# Designing a nanobody against a Sulfurimonas RelE/ParE family toxin

The target, a type II toxin-antitoxin system RelE/ParE family toxin from Sulfurimonas: MKIKVLFTSNAVHKLDKIADYIYEKTQSKKLTRNYLKKLREFLASTLQNFPKAGRPADEIYKNTRKLVYQSYSIIYSYDDEEDHIVYILTLYRENLP

The starting binder, a nanobody numbered sequentially along its chain: QVQLVESGGGLVQAGGSLRLSCAASGFTSSNLIAHWYRQAPGKEREWVAAINVGTGSTHYADSVKGRFTISRDNAKNTVYLQMNSLKPEDTAVYYCNVVEFLSIPRPKKYWGQGTQVTVSA

Modelled complex:
Amino acid sequence: MKIKVLFTSNAVHKLDKIADYIYEKTQSKKLTRNYLKKLREFLASTLQNFPKAGRPADEIYKNTRKLVYQSYSIIYSYDDEEDHIVYILTLYRENLP
Amino acid sequence: QVQLVESGGGLVQAGGSLRLSCAASGFTSSNLIAHWYRQAPGKEREWVAAINVGTGSTHYADSVKGRFTISRDNAKNTVYLQMNSLKPEDTAVYYCNVVEFLSIPRPKKYWGQGTQVTVSA
Repeated sequence: MKIKVLFTSNAVHKLDKIADYIYEKTQSKKLTRNYLKKLREFLASTLQNFPKAGRPADEIYKNTRKLVYQSYSIIYSYDDEEDHIVYILTLYRENLP
Repeated sequence: QVQLVESGGGLVQAGGSLRLSCAASGFTSSNLIAHWYRQAPGKEREWVAAINVGTGSTHYADSVKGRFTISRDNAKNTVYLQMNSLKPEDTAVYYCNVVEFLSIPRPKKYWGQGTQVTVSA
């Protein structure tokens, strides 16, 4: 069974916030769209093939994993052989220490 | 109390159409992803389609893409699977599955009891 990568409503909301940020910085709908496309493609291709690529992130949310793309942390869940589904739960920028 | 009630299954000739319904009640969150799965006799359960109830975003298995449409009616708390151009290979018990994401992390999963779809040659 092929792994499916699905975004929750919260994750989509966070992606909209990222889009707003990129658009404010670039003033370009094309650059904004391309950035989000690359982010989604990275998540899909990485997690469809390697659903355990992210490190365990139980300290953030129980039974989750964390993957990093550039300055963004992506929190997702994957239950080994039970569902064959990855749920993208949230995304956020890493804060500086 | 969460309940899922499936309906709309039946017998149809190849090339025909059916619409399955999954009526949901008792959810406290709108952060839901609904799925349809199917299982033919002697086979593993197969994922068919998903809809993010909050955003309306849809996803399909390659085997049904272009023929099946998942949708929702939020006023009725119901998810639909419109199945067109049915083939004998689509014969299975179809299950509604709803995953509820609360503000904290392990999704709660709910299953209906299934509705039989039989497509005759």

The site centered on target strand residues Leu6, Tyr87 and Leu89, with Thr8 alongside and helical Ser9 and Val12 nearby. Binder Ile33, His59, Val99 and Phe101 rested on the strands, while His35 hydrogen-bonded to target Tyr87 and Asn52 to target Ser9 and the Phe7 backbone. Binder CDR3 also reached the target loop residues Tyr61 and Asp83.

All structures and binding outcomes here came from a prediction model, with nothing measured experimentally. Every substitution was in the binder, and each mutant was built from and compared with the best design so far.

## 1. Gly54Ser + Lys109Pro

With Gly54Ser + Lys109Pro, predicted binding was far weaker, and the model could not place the binder reliably. Gly54 in CDR2 had only grazed target Ser9, whereas Lys109 in CDR3 had formed a salt bridge with target Asp83. Proline removed that charge and restricted the backbone, though serine may also have contributed.

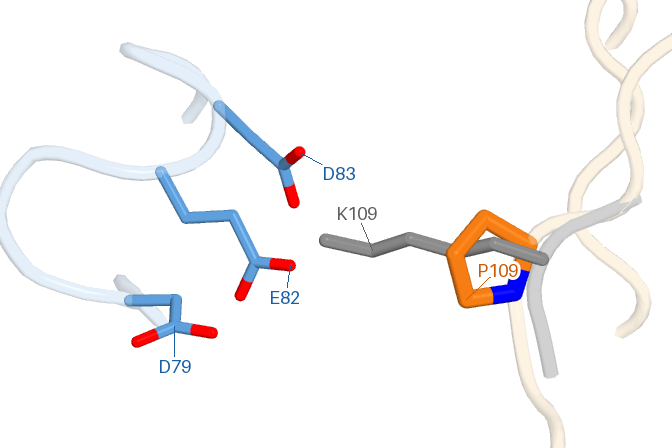
Lys109Pro overlaid on the earlier pose near target Asp79, Glu82 and Asp83, with the old side chain gray, the new one orange and target residues blue. In every panel, a dashed line is a polar contact in that particular model; the text follows the consensus of the predictions, so the two can differ.

## 2. Phe101Trp + Arg106Gly

The Phe101Trp + Arg106Gly mutant was less likely to bind, by the model. Tryptophan kept phenylalanine's contacts with target Thr8, Tyr87 and Leu89, and neither residue at 106 touched the target consistently. Binder Pro105, however, lost target Tyr61, so the larger ring or the flexible glycine may have shifted CDR3.

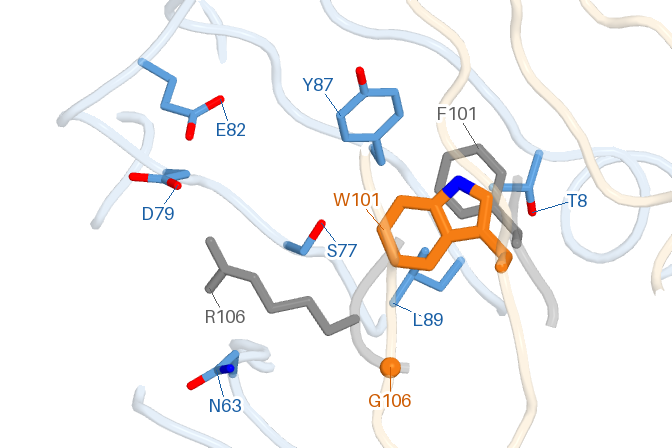
Phe101Trp + Arg106Gly, with target residues including Thr8, Tyr87 and Leu89.

## 3. His59Gly + Lys109Glu

His59Gly + Lys109Glu weakened predicted binding sharply and left no dependable pose. Glycine removed the CDR2 side chain lying against target Leu6, and glutamate put a negative charge where lysine had paired with target Asp83. Either lost packing or repulsion could have been responsible.

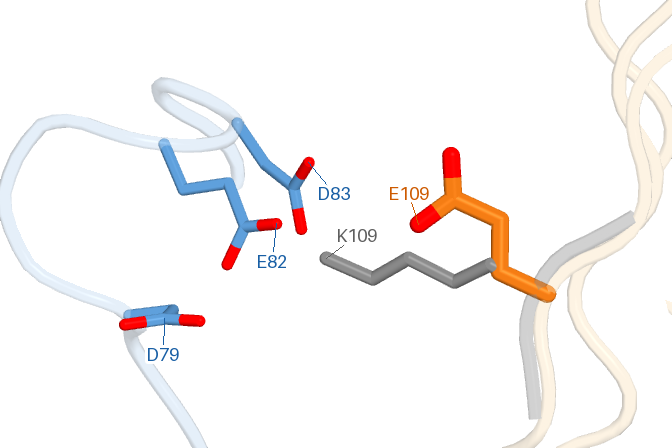
Lys109Glu overlaid on the earlier pose beside target Asp79, Glu82 and Asp83.

## 4. Phe101Leu + Ser103Gly

The model rated Phe101Leu + Ser103Gly much less likely to bind and found no convincing placement. Leucine was still hydrophobic but lacked the flat ring that had covered target Thr8, Tyr87 and Leu89. Ser103 had made no lasting contact, although glycine there could have loosened CDR3.

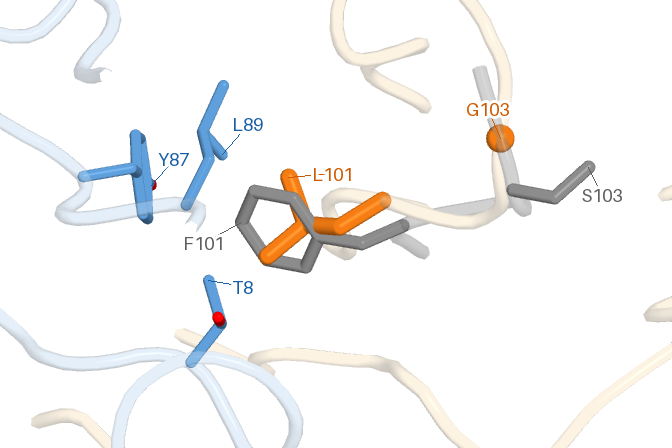
Phe101Leu + Ser103Gly with target Thr8, Tyr87 and Leu89.

## 5. Ile33His + Phe101Met

Predicted binding fell steeply with Ile33His + Phe101Met, and the pose became uncertain. Ile33 in CDR1 had lain against target Leu6, Thr8 and Tyr87, sharing the last two with Phe101. A polar ring and a flexible chain probably fitted this largely hydrophobic patch less well.

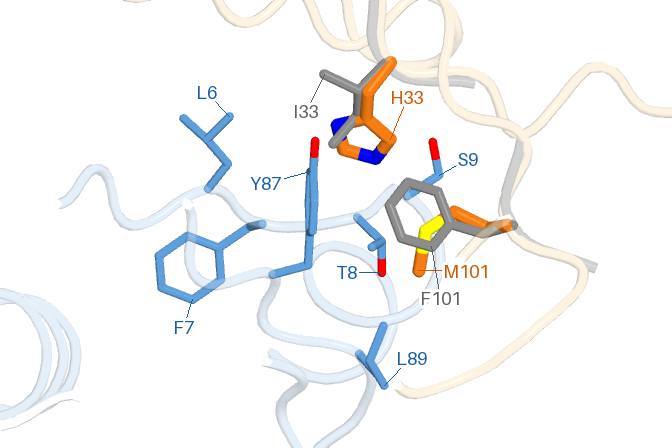
Ile33His + Phe101Met overlaid on the earlier pose near target Leu6, Thr8, Tyr87 and Leu89.

## 6. His35Phe + Phe101Trp

His35Phe + Phe101Trp was far less likely to bind, by the model, which settled on no reliable complex. Phenylalanine could not make the hydrogen bond from His35 in CDR1 to target Tyr87. Tryptophan had retained a pose in mutant 2, which cast suspicion on His35Phe without isolating it.

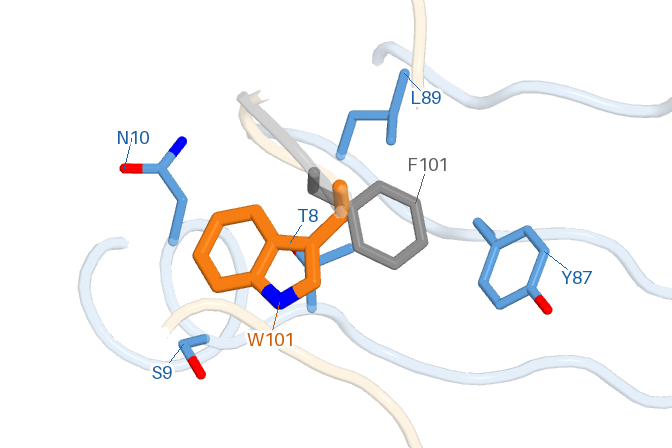
Phe101Trp overlaid on the earlier pose near target Thr8, Tyr87 and Leu89.

## 7. Ile33Thr + Ser103Lys

For Ile33Thr + Ser103Lys, predicted binding was much weaker, with no trustworthy pose. Threonine kept isoleucine's branching but offered less nonpolar surface to target Leu6 and Tyr87, a plausible cost. Lysine also added charge at a position that had lacked a stable target partner.

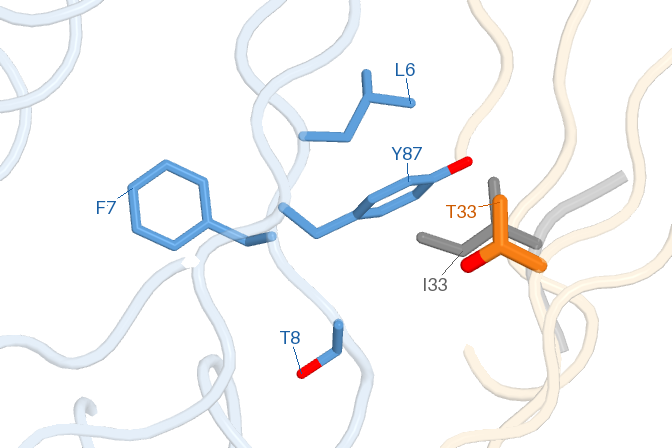
Ile33Thr with target Leu6, Phe7, Thr8 and Tyr87.

## 8. Phe101Tyr + Arg106Thr

Phe101Tyr + Arg106Thr made binding much less likely in the model, and the binder's position was unresolved. Tyrosine added only a hydroxyl, which may have been hard to accommodate among target Thr8, Tyr87 and Leu89. Arg106 had no persistent contact to lose, but an effect on the loop remained possible.

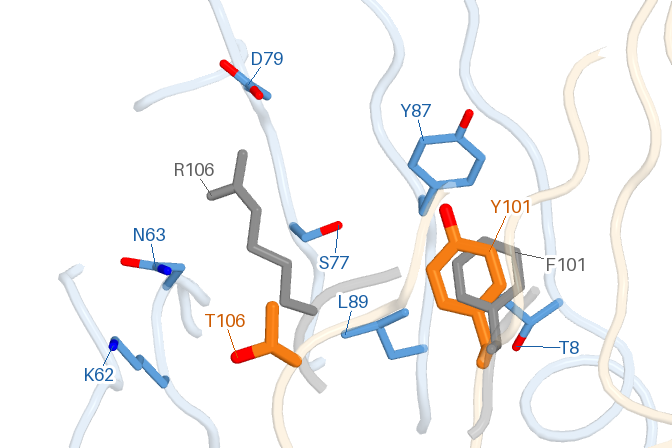
Phe101Tyr + Arg106Thr, with target residues including Thr8, Tyr87 and Leu89.

## 9. Gly54Asp + Thr55Val

With Gly54Asp + Thr55Val, predicted binding was stronger, and this mutant became the best design so far. Where glycine had only brushed target Ser9, aspartate lay against it and formed a hydrogen bond. Valine kept threonine's contact with target Val12 while swapping a hydroxyl for a methyl group. Both seemed well matched to the helix, one polar and one hydrophobic.

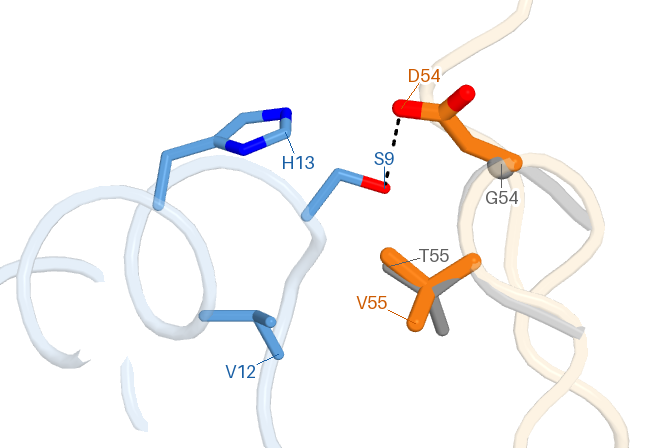
Gly54Asp + Thr55Val with target Ser9, Val12 and His13.

## 10. Ala50Leu + Asp54Ser

The model judged Ala50Leu + Asp54Ser far less likely to bind and gave no firm pose. Serine replaced the aspartate just bonded to target Ser9. Ala50 in CDR2 had only skimmed target Leu6, but light contact does not imply spare room, and leucine may have crowded the interface.

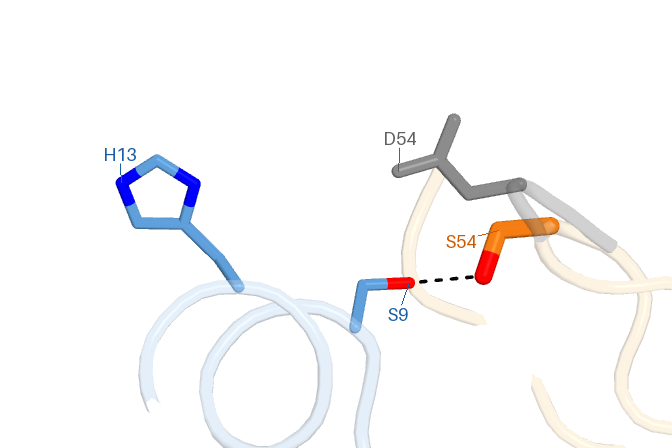
Asp54Ser with target Ser9 and His13.

## 11. Val55Thr + Pro105Val

Val55Thr + Pro105Val left predicted binding essentially unchanged and was not kept. Threonine still touched target Val12, but Val105 lost proline's contact with target Tyr61. Elsewhere, binder Tyr37 gained a hydrogen bond to target Asp83 and Lys109 a salt bridge with target Glu82, perhaps offsetting the loss. This result also hinted that Asp54 had mattered more than Val55 in mutant 9.

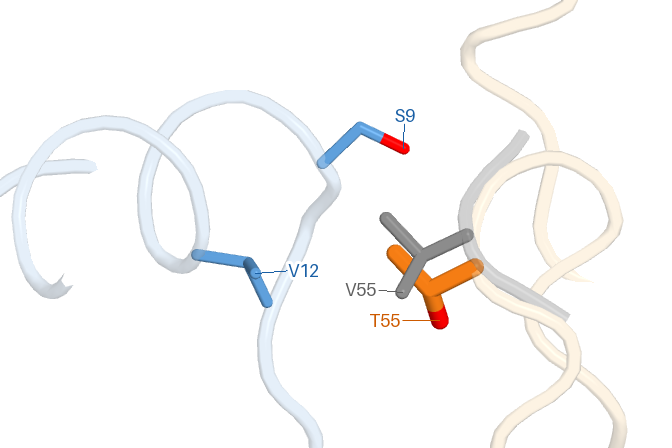
Val55Thr with target Ser9 and Val12.

## 12. Asn31Ser + Pro105Thr

Asn31Ser + Pro105Thr was more likely to bind, by the model, and was carried forward. By then Asn31 in CDR1 only grazed target Thr8, Ser9 and Asn10, and serine grazed just Ser9. Thr105 preserved the contact with target Tyr61, while binder Ile104 gained target Thr90 and Ile33 lost target Thr8. Replacing proline may have let CDR3 settle differently, though neither substitution was tested alone.

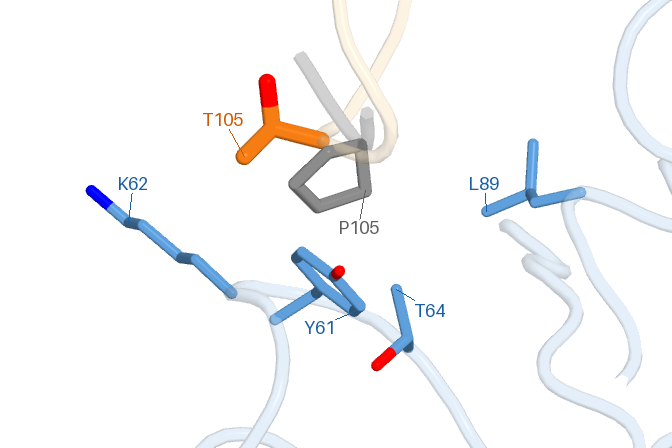
Pro105Thr with target Tyr61, Lys62, Thr64 and Leu89.

## 13. Val99Glu + Ile104Met

Predicted binding was far weaker for Val99Glu + Ile104Met, both in CDR3. Valine had by then only a marginal contact with target Tyr87, whereas glutamate pressed against it and made a hydrogen bond. Methionine kept isoleucine's contacts with target Tyr61 and Leu89 but traded Thr90 for Asn10. The cost of partly burying a charge may have outweighed the new bond, or losing Thr90 may have mattered.

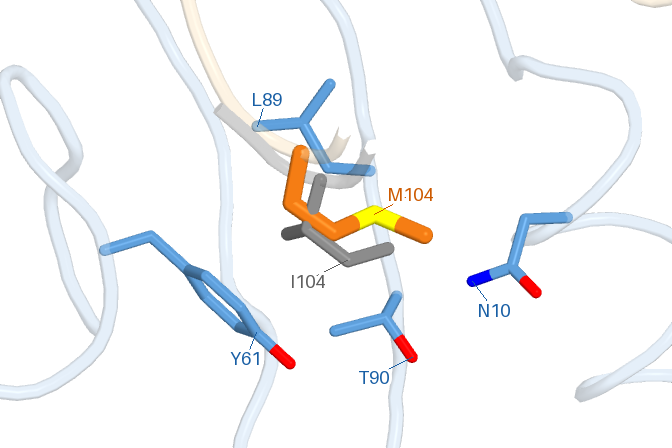
Ile104Met with target Asn10, Tyr61, Leu89 and Thr90.

## 14. Ile33Ala + Phe101Glu

Ile33Ala + Phe101Glu greatly reduced the modelled likelihood of binding, and no credible pose emerged. Alanine removed most of the side chain touching target Leu6 and Tyr87, while glutamate replaced the ring over target Thr8, Tyr87 and Leu89 with a charge. Together they probably dismantled the hydrophobic center.

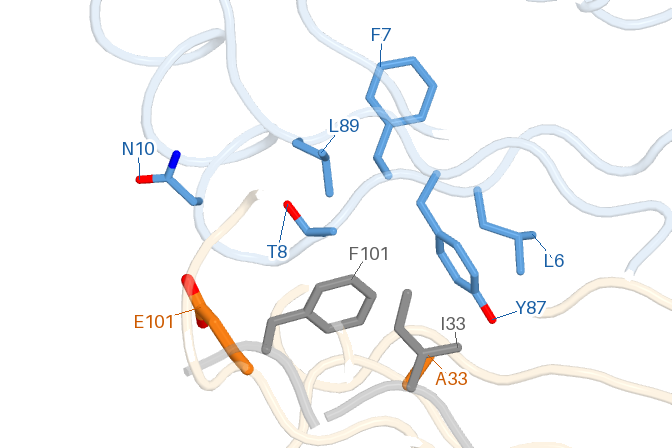
Ile33Ala + Phe101Glu overlaid on the earlier pose near target Leu6, Thr8, Tyr87 and Leu89.

## 15. Arg106Asn + Pro107Arg

Arg106Asn + Pro107Arg strengthened predicted binding and became the best design so far. Neither original CDR3 residue had engaged the target consistently, nor did Asn106. Arg107, however, hydrogen-bonded to target Ser77 on a strand, and binder Thr105 gained contact with target Lys62. Moving the arginine along by one position apparently brought it within reach of a partner, though removing proline could also have helped.

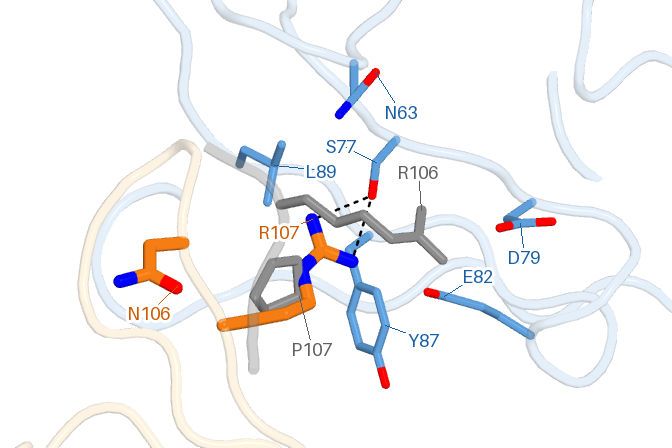
Arg106Asn + Pro107Arg, with target residues including Ser77, Asp79 and Glu82.

## 16. Val55Thr + Ile104Pro

By the model, Val55Thr + Ile104Pro was less likely to bind. Threonine again kept contact with target Val12, but proline retained only target Tyr61, losing Leu89 and Thr90. Since Val55Thr had been tolerated in mutant 11, the reduced packing at 104 was the likelier cause.

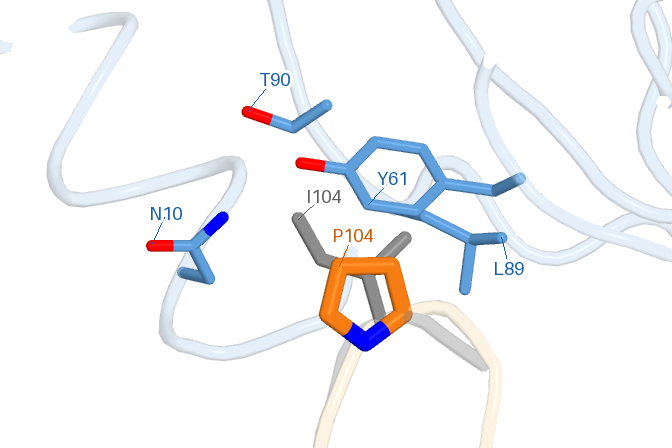
Ile104Pro with target Asn10, Tyr61, Leu89 and Thr90.

## 17. Ile104Tyr + Lys109His

Ile104Tyr + Lys109His gave weaker predicted binding. Tyrosine kept target Tyr61 and Thr90 and hydrogen-bonded to Asn10, but lost Leu89. Histidine touched and hydrogen-bonded to target Glu82, where lysine had formed a salt bridge. The new bonds apparently did not repay the lost hydrophobic contact and charge pairing.

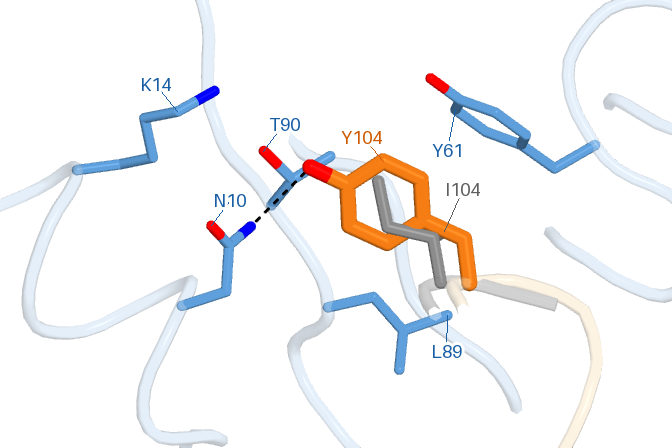
Ile104Tyr, with target residues including Asn10, Tyr61, Leu89 and Thr90.

## The final design and what the target wants

Mutant 15 was the best overall, carrying Asn31Ser + Gly54Asp + Thr55Val + Pro105Thr + Arg106Asn + Pro107Arg. Its interface was modelled with confidence, and its predicted binding was far stronger than that of the starting nanobody.

Its sequence: QVQLVESGGGLVQAGGSLRLSCAASGFTSSSLIAHWYRQAPGKEREWVAAINVDVGSTHYADSVKGRFTISRDNAKNTVYLQMNSLKPEDTAVYYCNVVEFLSITNRKKYWGQGTQVTVSA

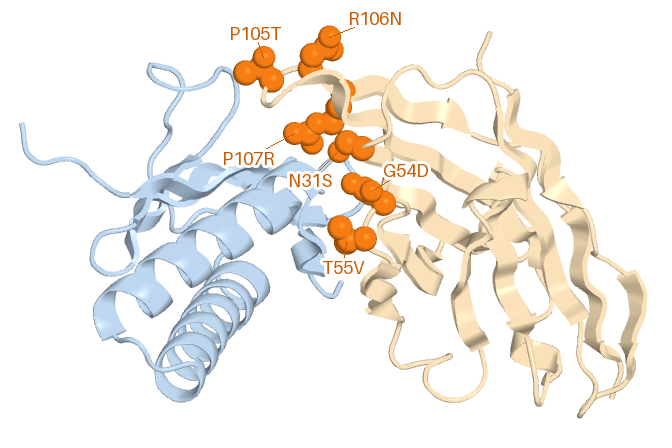
The final complex, with the target pale blue, the binder pale orange and side chains that differ from the start as orange spheres.

The predictions favored a hydrophobic center, with binder Ile33 on target Leu6 and Tyr87, Phe101 across Thr8, Tyr87 and Leu89, and Ile104 against Tyr61, Leu89 and Thr90. Every mutant altering these binder positions fared worse, although each carried two substitutions. Binder His35 bonded to target Tyr87, and His59 covered target Leu6.

Around that center, the predictions favored matched polar groups: binder Asn52 and Asp54 at target Ser9, Arg107 at Ser77, and a positive Lys109 at Glu82. Binder Val55, for which threonine seemed acceptable, met target Val12, while Thr105 met Tyr61 and Lys62. The binder framework also contributed, with Tyr37 and Arg45 engaging target Asp83, Asp62 pairing with Lys2, and Trp47 lying against Lys4.

The model's results argued against shrinking or reshaping the central side chains, placing charge beside target Tyr87, adding bulk at binder position 50, and removing the positive charge at 109. New hydrogen bonds accompanied gains when the central packing was largely preserved, but did not rescue mutants that disturbed it.